# Designing a minibinder for a Bacillaceae minor capsid protein

The target is a minor capsid protein from Bacillaceae.

Target sequence: MNVEQLVLDVLNEQSYDVPVVSPILLEENSIAVMGMTTNEYRHYYDGAKEQSFLFQVLVRHDVQFEAYRTLLQIVNDLLRTEGASNSDSYDFKKITITEDPKKIVQADEYYIFGAQFSADLYIRGVVNND

Starting binder: GTTTETENDYKLPVEKNGKEDDASLKIKWTTTTDGDTTKETVSLSLTAKGVSIPLLMPAKDYDKIKEVDFFGIKLTPEAKKQLENQ

Here is the predicted structure of the unmutated complex.
């Protein structure tokens, strides 16, 4: 399972003024999603499992307020993710913030703001029903 | 395609919540060449108290950085001098 793609799928359902990419920021205004740590913490007899992963979202923008505003919008969109992302293979049980939105980088021509999150997933097992 | 990597490790004094601490900063440069296309990226990974905070960006963005703050872990002036002398 590509955990970055799961988060990208959630964000791509929203409308942002800049591209959403993974795992590396573009050389222009952009949003990057990068997976960090994955922890599988429960297995079920039907092959289903519960899994948590940490991920980071960065927003690069040449206007400081726009980087911050976009990141806050992303936070709101991720925190409102309900227990189903409308996939037959997994559900988001919840997403929580592990590092609040902050300015990470200040440069001459751009700013990067970032936040970190934890996502809990329920991943459905594959069961053969003869 | 060809990929080359250069990695430097630094043990740097940092400050978090007004308290000095030591952190490991790894800076890894990666160059990937595929035909006529060359991409250079830099990864800054700060590890403090067992927590690693990665920041992955194109290499040319690294040269323009003025300030870095890893979620409240700031480089001390002494650490900045150490990095500038590289």
């Amino acid at each position: 399972m590509n955990v970055e793609q799961l988060v990208l799928d959630v964000l791509n359902e929203q409308s942002y003024d800049v591209p959403v990419v993974s795992p590396i920021l573009l050389e222009e205004n952009s949003i990057a999603v990068m997976g960090m740590t994955t922890n599988e913490y429960r297995h079920y007899y039907d092959g289903a499992k519960e899994q948590s992963f940490l991920f980071q979202v960065l927003v690069r923008h040449d206007v400081q307020f726009e980087a911050y505003r976009t990141l806050l919008q992303i936070v709101n969109d991720l925190l409102r993710t309900e227990g189903a992302s409308n996939s037959d293979s997994y559900d988001f049980k919840k997403i929580t913030i592990t590092e609040d939105p902050k300015k990470i980088v200040q440069a001459d021509e751009y700013y990067i703001f970032g936040a970190q999150f934890s996502a809990d997933l329920y991943i459905r097992g594959v069961v053969n029903n003869d | 395609g060809t990929t080359t990597e250069t990695e430097n490790d630094y043990k740097l004094p940092v400050e978090k919540n007004g308290k000095e601490d030591d952190a490991s900063l790894k800076i890894k440069w990666t160059t990937t060449t595929d035909g006529d296309t060359t991409k250079e990226t830099v990864s800054l990974s700060l590890t403090a108290k067992g927590v690693s905070i990665p920041l992955l960006m194109p290499a040319k963005d690294y040269d323009k950085i003025k300030e870095v703050d890893f979620f409240g872990i700031k480089l001390t002036p002494e650490a900045k001098k150490q990095l500038e002398n590289q």

Every structure and binding outcome here is a computer prediction, with designs ranked by a model's score for the interface rather than by experiment.

## K64→E and G72→N

The first candidate changed K64→E in the binder's first helix and G72→N in a loop, and it ranked worse than the starting design. One change reversed a charge and the other restricted a flexible backbone. Neither design had a reliable placement on the target, so contacts could not explain the drop.

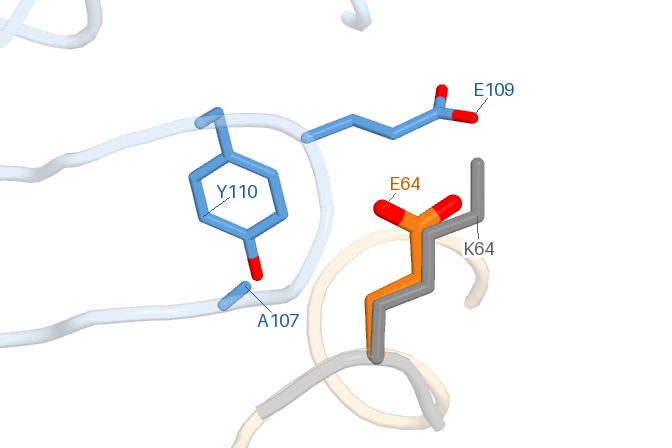
Binder K64→E near target A107, E109 and Y110, with the old side chain gray, the new one orange and target residues blue. The close-ups each come from a single predicted structure, whose polar contacts are dashed; the description keeps to bonds found in a majority of the models.

## K66→F and D69→N

With K66→F and D69→N in the binder's fifth strand, predicted binding was reduced. Two charges gave way to an aromatic ring and a neutral amide, and the binding mode remained uncertain.

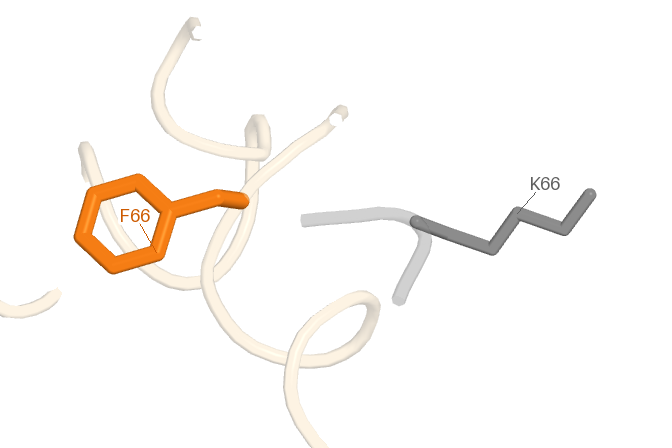
Binder K66→F, with the old binder laid onto the new pose and no target residue close enough to draw.

## L55→I and K64→H

Pairing L55→I in the binder's fourth strand with K64→H in the helix was inferior by the score. Isoleucine generally suits strands, and histidine is shorter and less often charged than lysine, but there was no trustworthy interface in which to judge either.

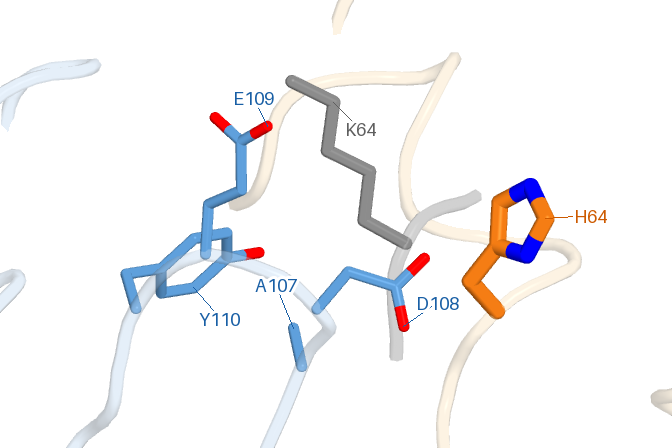
Binder K64→H near target A107, D108, E109 and Y110.

## I65→D and F71→L

The binder loop changes I65→D and F71→L ranked worse. Both removed hydrophobic surface, one by introducing a charge and the other by giving up a ring. The model still could not dock the binder with confidence.

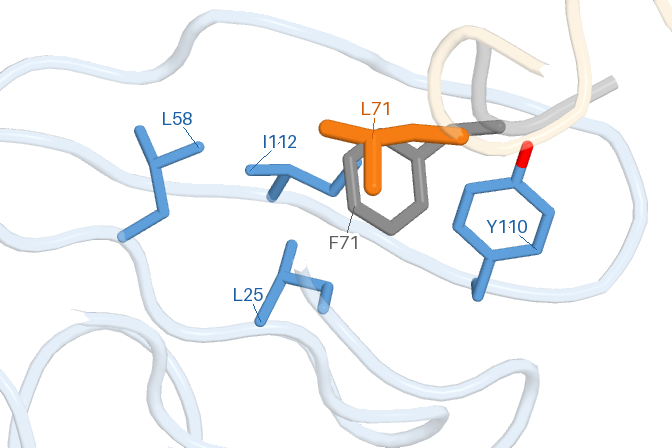
Binder F71→L near target L25, L58, Y110 and I112, with the old binder laid onto the new pose.

## K66→D and F71→G

Predicted binding fell with K66→D and F71→G. This candidate reversed a charge on the binder's fifth strand and removed a loop side chain entirely, without settling into a clear pose.

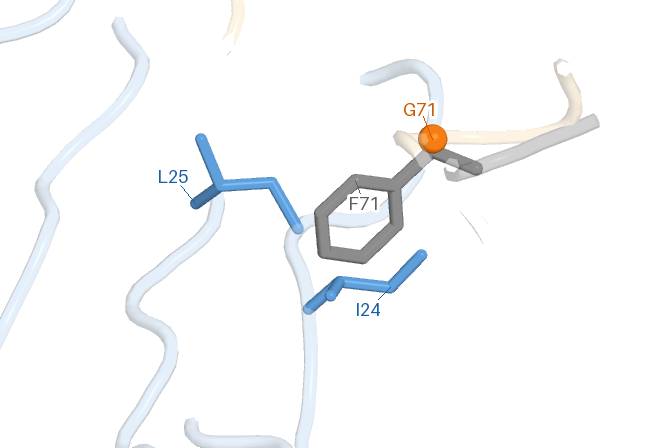
Binder F71→G near target I24 and L25, with the old binder laid onto the new pose.

## M57→V, P58→K and F71→L

Combining M57→V and P58→K in the binder's fourth strand with F71→L also ranked below the start. Two hydrophobic side chains shrank and a rigid proline became a flexible lysine. With the placement unresolved, the cause was unclear.

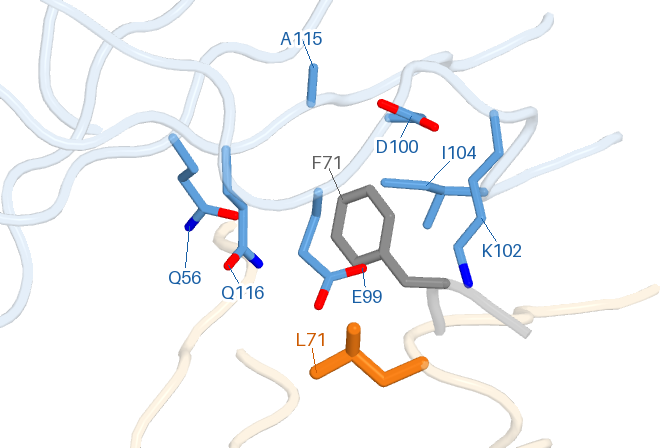
Binder F71→L near target residues including Q56, E99, I104 and Q116.

## L56→I, D69→Y and F71→R

A candidate carrying L56→I, D69→Y and F71→R was inferior to the start. It added a ring to the binder's fifth strand and replaced the nearby loop's ring with a positive charge, yielding no dependable contacts.

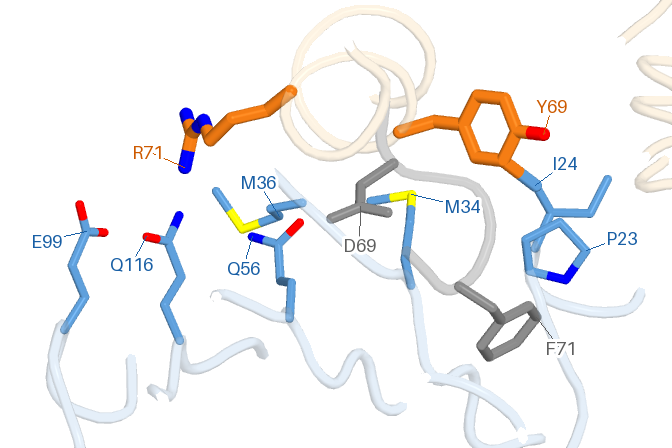
Binder F71→R and D69→Y near target residues including I24, M34, Q56 and E99, with the old binder laid onto the new pose.

## I53→T, P54→I and K66→E

After I53→T, P54→I and K66→E, predicted binding was essentially unchanged, and the start remained the running best. A tie between two uncertain poses said little about whether these binder strand positions tolerated change.

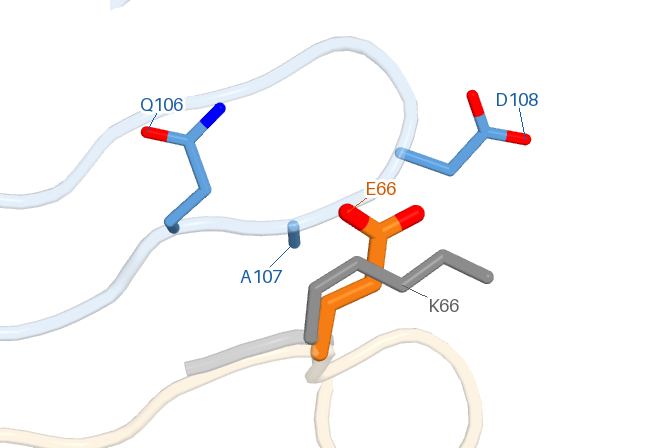
Binder K66→E near target Q106, A107 and D108.

## L56→F, P58→E and Y62→F

The trio L56→F, P58→E and Y62→F ranked worse. The binder's fourth strand gained bulk and a negative charge while its helix lost a hydroxyl, but no convincing interface emerged to explain the result.

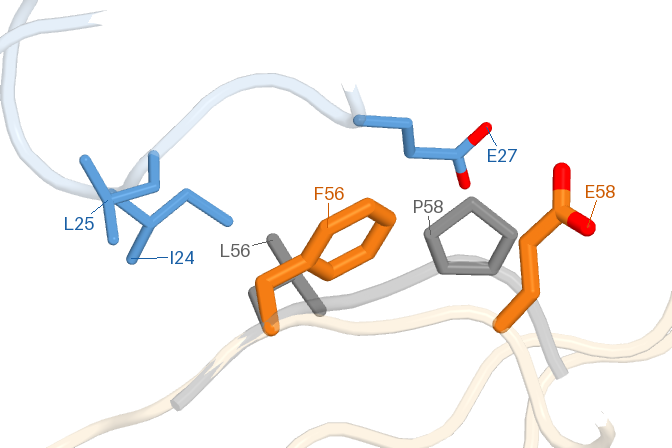
Binder L56→F and P58→E near target I24, L25 and E27, with the old binder laid onto the new pose.

## P54→G and D69→A

Trimming two binder strand residues, P54→G and D69→A, reduced predicted binding. Glycine allows much more backbone movement than proline, though the uncertain pose left it open whether that mattered.

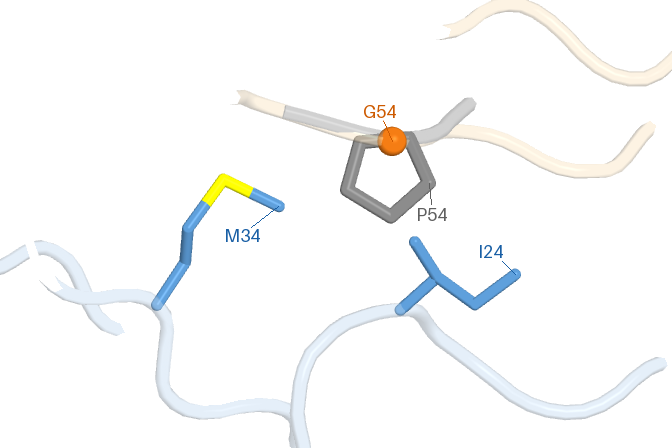
Binder P54→G near target I24 and M34, with the old binder laid onto the new pose.

## L56→Y, D61→N and D69→W

With L56→Y, D61→N and D69→W, the design was inferior by the score. Large rings on two binder strands and one less charge in the helix did not produce a defined complex. The start was still the running best.

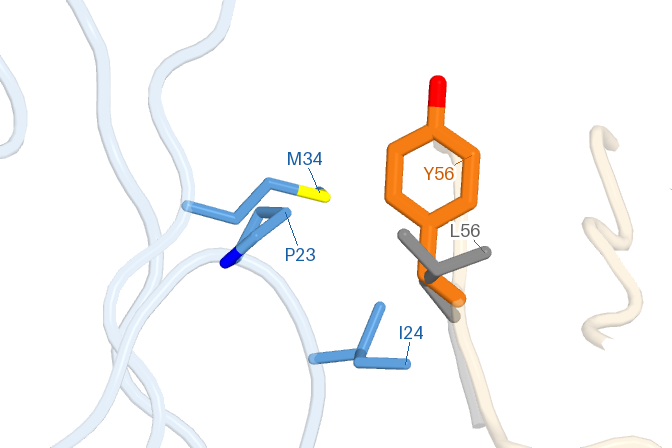
Binder L56→Y near target P23, I24 and M34.

## V51→E, L55→I and V68→I

The strand changes V51→E, L55→I and V68→I ranked better and became the running best. For the first time, the model placed the binder confidently. Binder I55 packed against target I104 and binder I68 against target V105, while binder E51 made no consistent contact.

Isoleucine favors strand geometry and offers a hydrophobic surface, so it plausibly suited these two nonpolar target strand residues. No single change could take the credit, however, and L55→I had already appeared in a candidate that ranked worse.

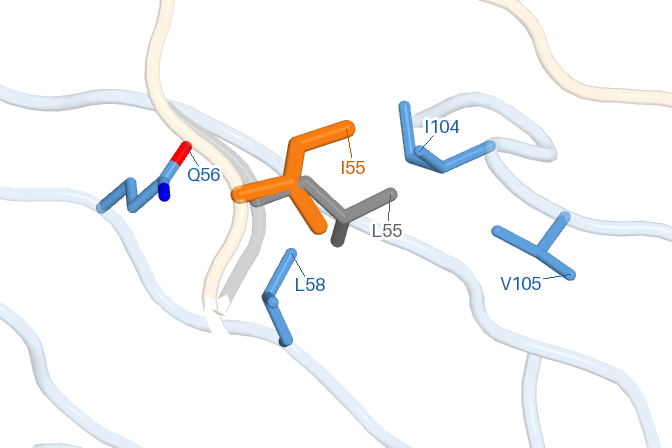
Binder L55→I near target Q56, L58, I104 and V105.

## D21→E and S43→A

Adding D21→E in the binder's second strand and S43→A in its third gave a design far superior by the score, and both were carried forward. Neither position touched the target steadily before or after, and binder K64 even lost its packing against target Y110. The contacts did not explain the gain. An effect on the binder's own fold is possible, but that is only an inference.

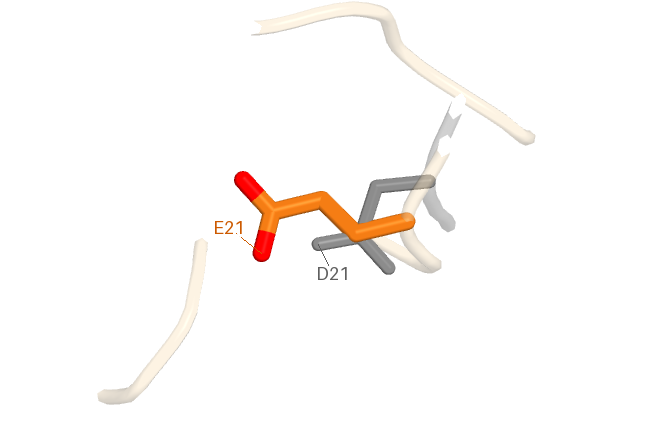
Binder D21→E, with no target residue close enough to draw.

## D69→N and F71→L

When D69→N and F71→L were made together, predicted binding dropped sharply and the pose became unreliable. In the running best, binder D69 formed a backbone-to-backbone hydrogen bond with target I104. Binder F71 lay against a broad patch formed by target Q56, E99, I104, G114, A115 and Q116.

Glycine and alanine leave room on a sheet's surface for a flat ring, which leucine may cover less well. Asparagine can make the same backbone bond as aspartate, so the ring was the likelier loss, although the two changes were not separated.

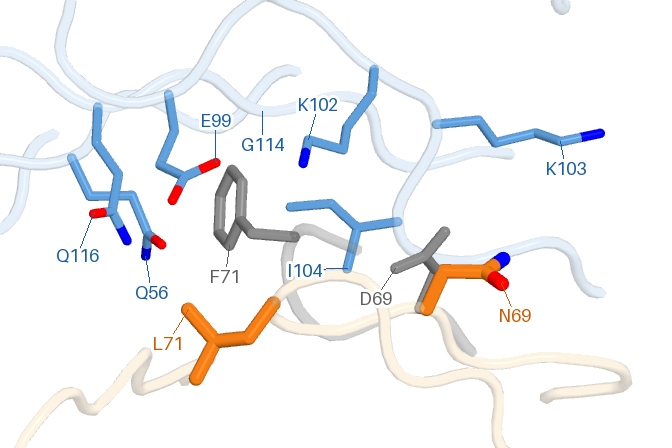
Binder F71→L and D69→N near target residues including Q56, E99, I104, G114 and Q116.

## L56→E and K66→H

The pair L56→E and K66→H ranked far worse than the running best. Binder E56 still touched target I24 and M34, but it put a carboxylate where leucine had offered a matching hydrophobic surface. Binder H66 kept the backbone bond to target Q106 and the packing on A107 and D108, but lysine's salt bridge to D108 became a hydrogen bond.

Either a charge against greasy side chains or the lost ion pair could have been costly. New contacts from binder K64 to target D108 and Y110 did not compensate.

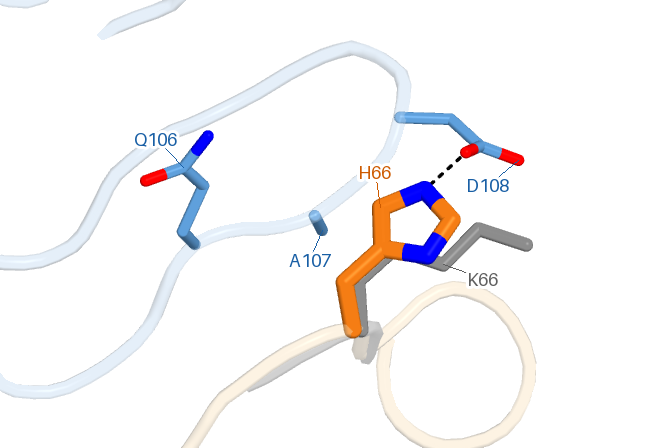
Binder K66→H near target Q106, A107 and D108.

## S52→N and M57→L

Predicted binding improved with S52→N and M57→L in the binder's fourth strand, making this the new running best. Binder N52 grazed target M36, where serine had made no steady contact. Binder M57 had brushed target I24, V105 and I112, and leucine just as lightly touched I24, L25 and I112.

Nearby, binder P58 gained packing on target I24, while binder I55 lost its packing on target I104. The strand may have settled more favorably against the target's hydrophobic loop, though the evidence did not single out either change.

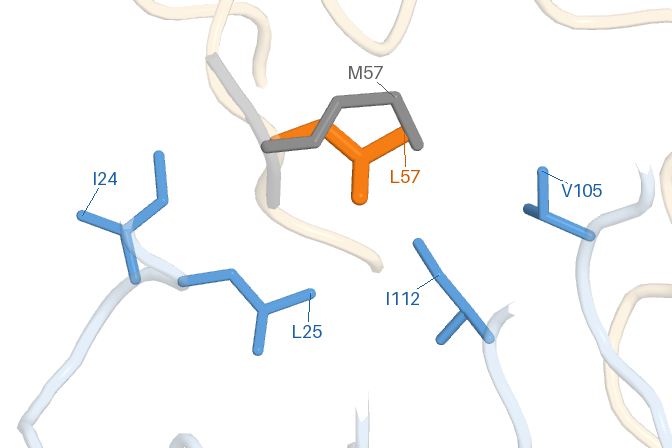
Binder M57→L near target I24, L25, V105 and I112.

## D69→N and F71→M

The combination D69→N and F71→M was far inferior to the running best. The pose lost its definition, and with it went any confidence in binder D69's backbone bond to target I104 or the packing around target G114 and A115.

Methionine is hydrophobic but, like leucine, lacks a flat face, which fits a preference for a ring at binder position 71. Both candidates also carried D69→N, so a need for aspartate could not be excluded.

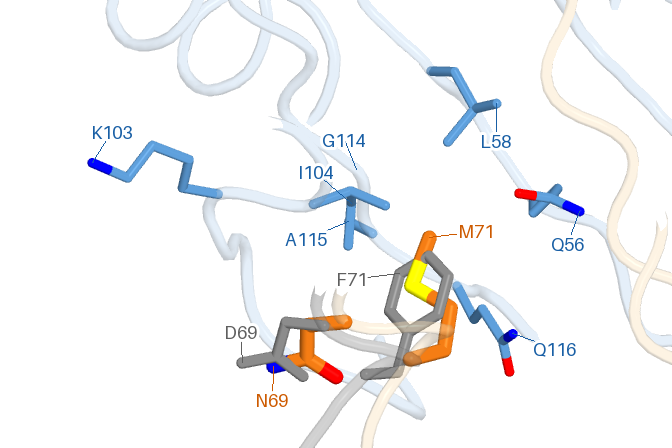
Binder F71→M and D69→N near target residues including Q56, I104, G114, A115 and Q116.

## E67→Y and I68→V

Changing E67→Y and I68→V in the binder's fifth strand greatly reduced predicted binding. Binder Y67 preserved the backbone bond to target Q106. Binder V68, one carbon smaller than isoleucine, only skimmed target I104 and V105 instead of packing against V105. Farther away, binder P54 lost its packing on target M36, and binder D61 on target R60.

The result agreed with the earlier gain that included V68→I, suggesting that the extra carbon helped seat the strand. The tyrosine may also have contributed to the drop.

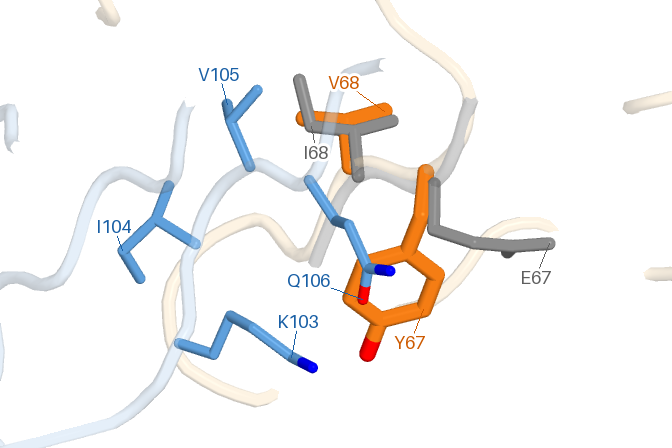
Binder E67→Y and I68→V near target K103, I104, V105 and Q106.

## P54→V, K66→E and E67→Q

A candidate with P54→V, K66→E and E67→Q ranked far worse. Binder V54 kept the backbone hydrogen bond to target Q56 and the packing on M34, but lost M36. Binder positions 66 and 67 kept their backbone bonds to target Q106, yet E66 now placed a negative charge beside target D108, where lysine had formed a salt bridge.

Binder E51 also came near the like-charged target E99. Binder P58 shifted from target I24 to L26, and packing was lost between binder D61 and target R60 and between binder I68 and target V105. Binder K64 gained a backbone bond to target D108. Repulsion and looser packing plausibly outweighed that gain. K66→E had been part of an earlier tie, but that design had no defined interface to disrupt.

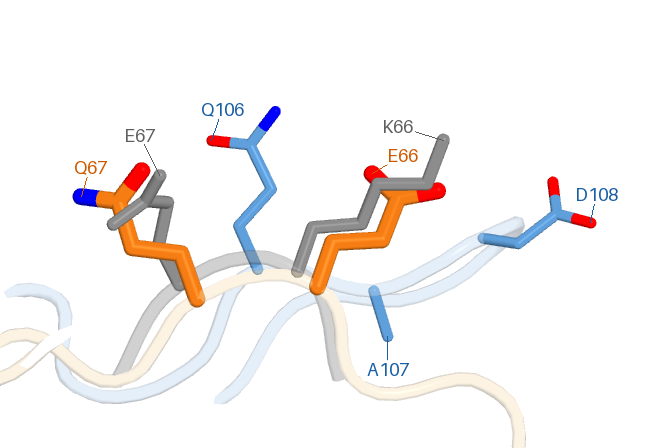
Binder K66→E and E67→Q near target Q106, A107 and D108.

## The best design and what the target favors

The best design was the candidate that added S52→N and M57→L, on top of D21→E, S43→A, V51→E, L55→I and V68→I. It ranked far better than the start and had a confidently predicted interface.

Final binder: GTTTETENDYKLPVEKNGKEEDASLKIKWTTTTDGDTTKETVALSLTAKGENIPILLPAKDYDKIKEIDFFGIKLTPEAKKQLENQ

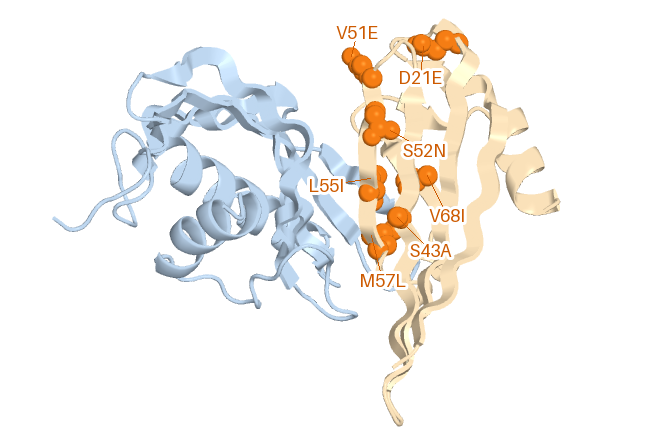
The final complex, with the target pale blue, the binder pale orange and side chains that differ from the start shown as orange spheres.

The predictions favor a binder strand paired with the target's strand, through backbone bonds from binder K66 and E67 to target Q106 and from binder D69 to target I104. Hydrophobic side chains support that pairing, with binder I65 and I68 against target V105. Just beyond it, they favor keeping the aromatic F71 over target I104, G114 and A115.

A second, largely nonpolar patch calls for binder P54 on target M34 and M36, L56 on target P23, I24 and M34, and P58 on target I24, L25 and E27, with binder T41 also touching target I24. Complementary charges complete the modelled interface: binder K60 with target E27, binder D61 with target R60, and binder K66 with target D108. Binder D61 also packs against target Y110 and hydrogen-bonds to it.

Since changes always came in groups, the cautions are inferences. The predictions argue against a charge at binder position 56, giving up the positive charge at 66, shrinking I68, or replacing F71 with a nonaromatic residue alongside D69→N. Preserved backbone bonds were not enough to maintain predicted binding when the side chains around them fit less well.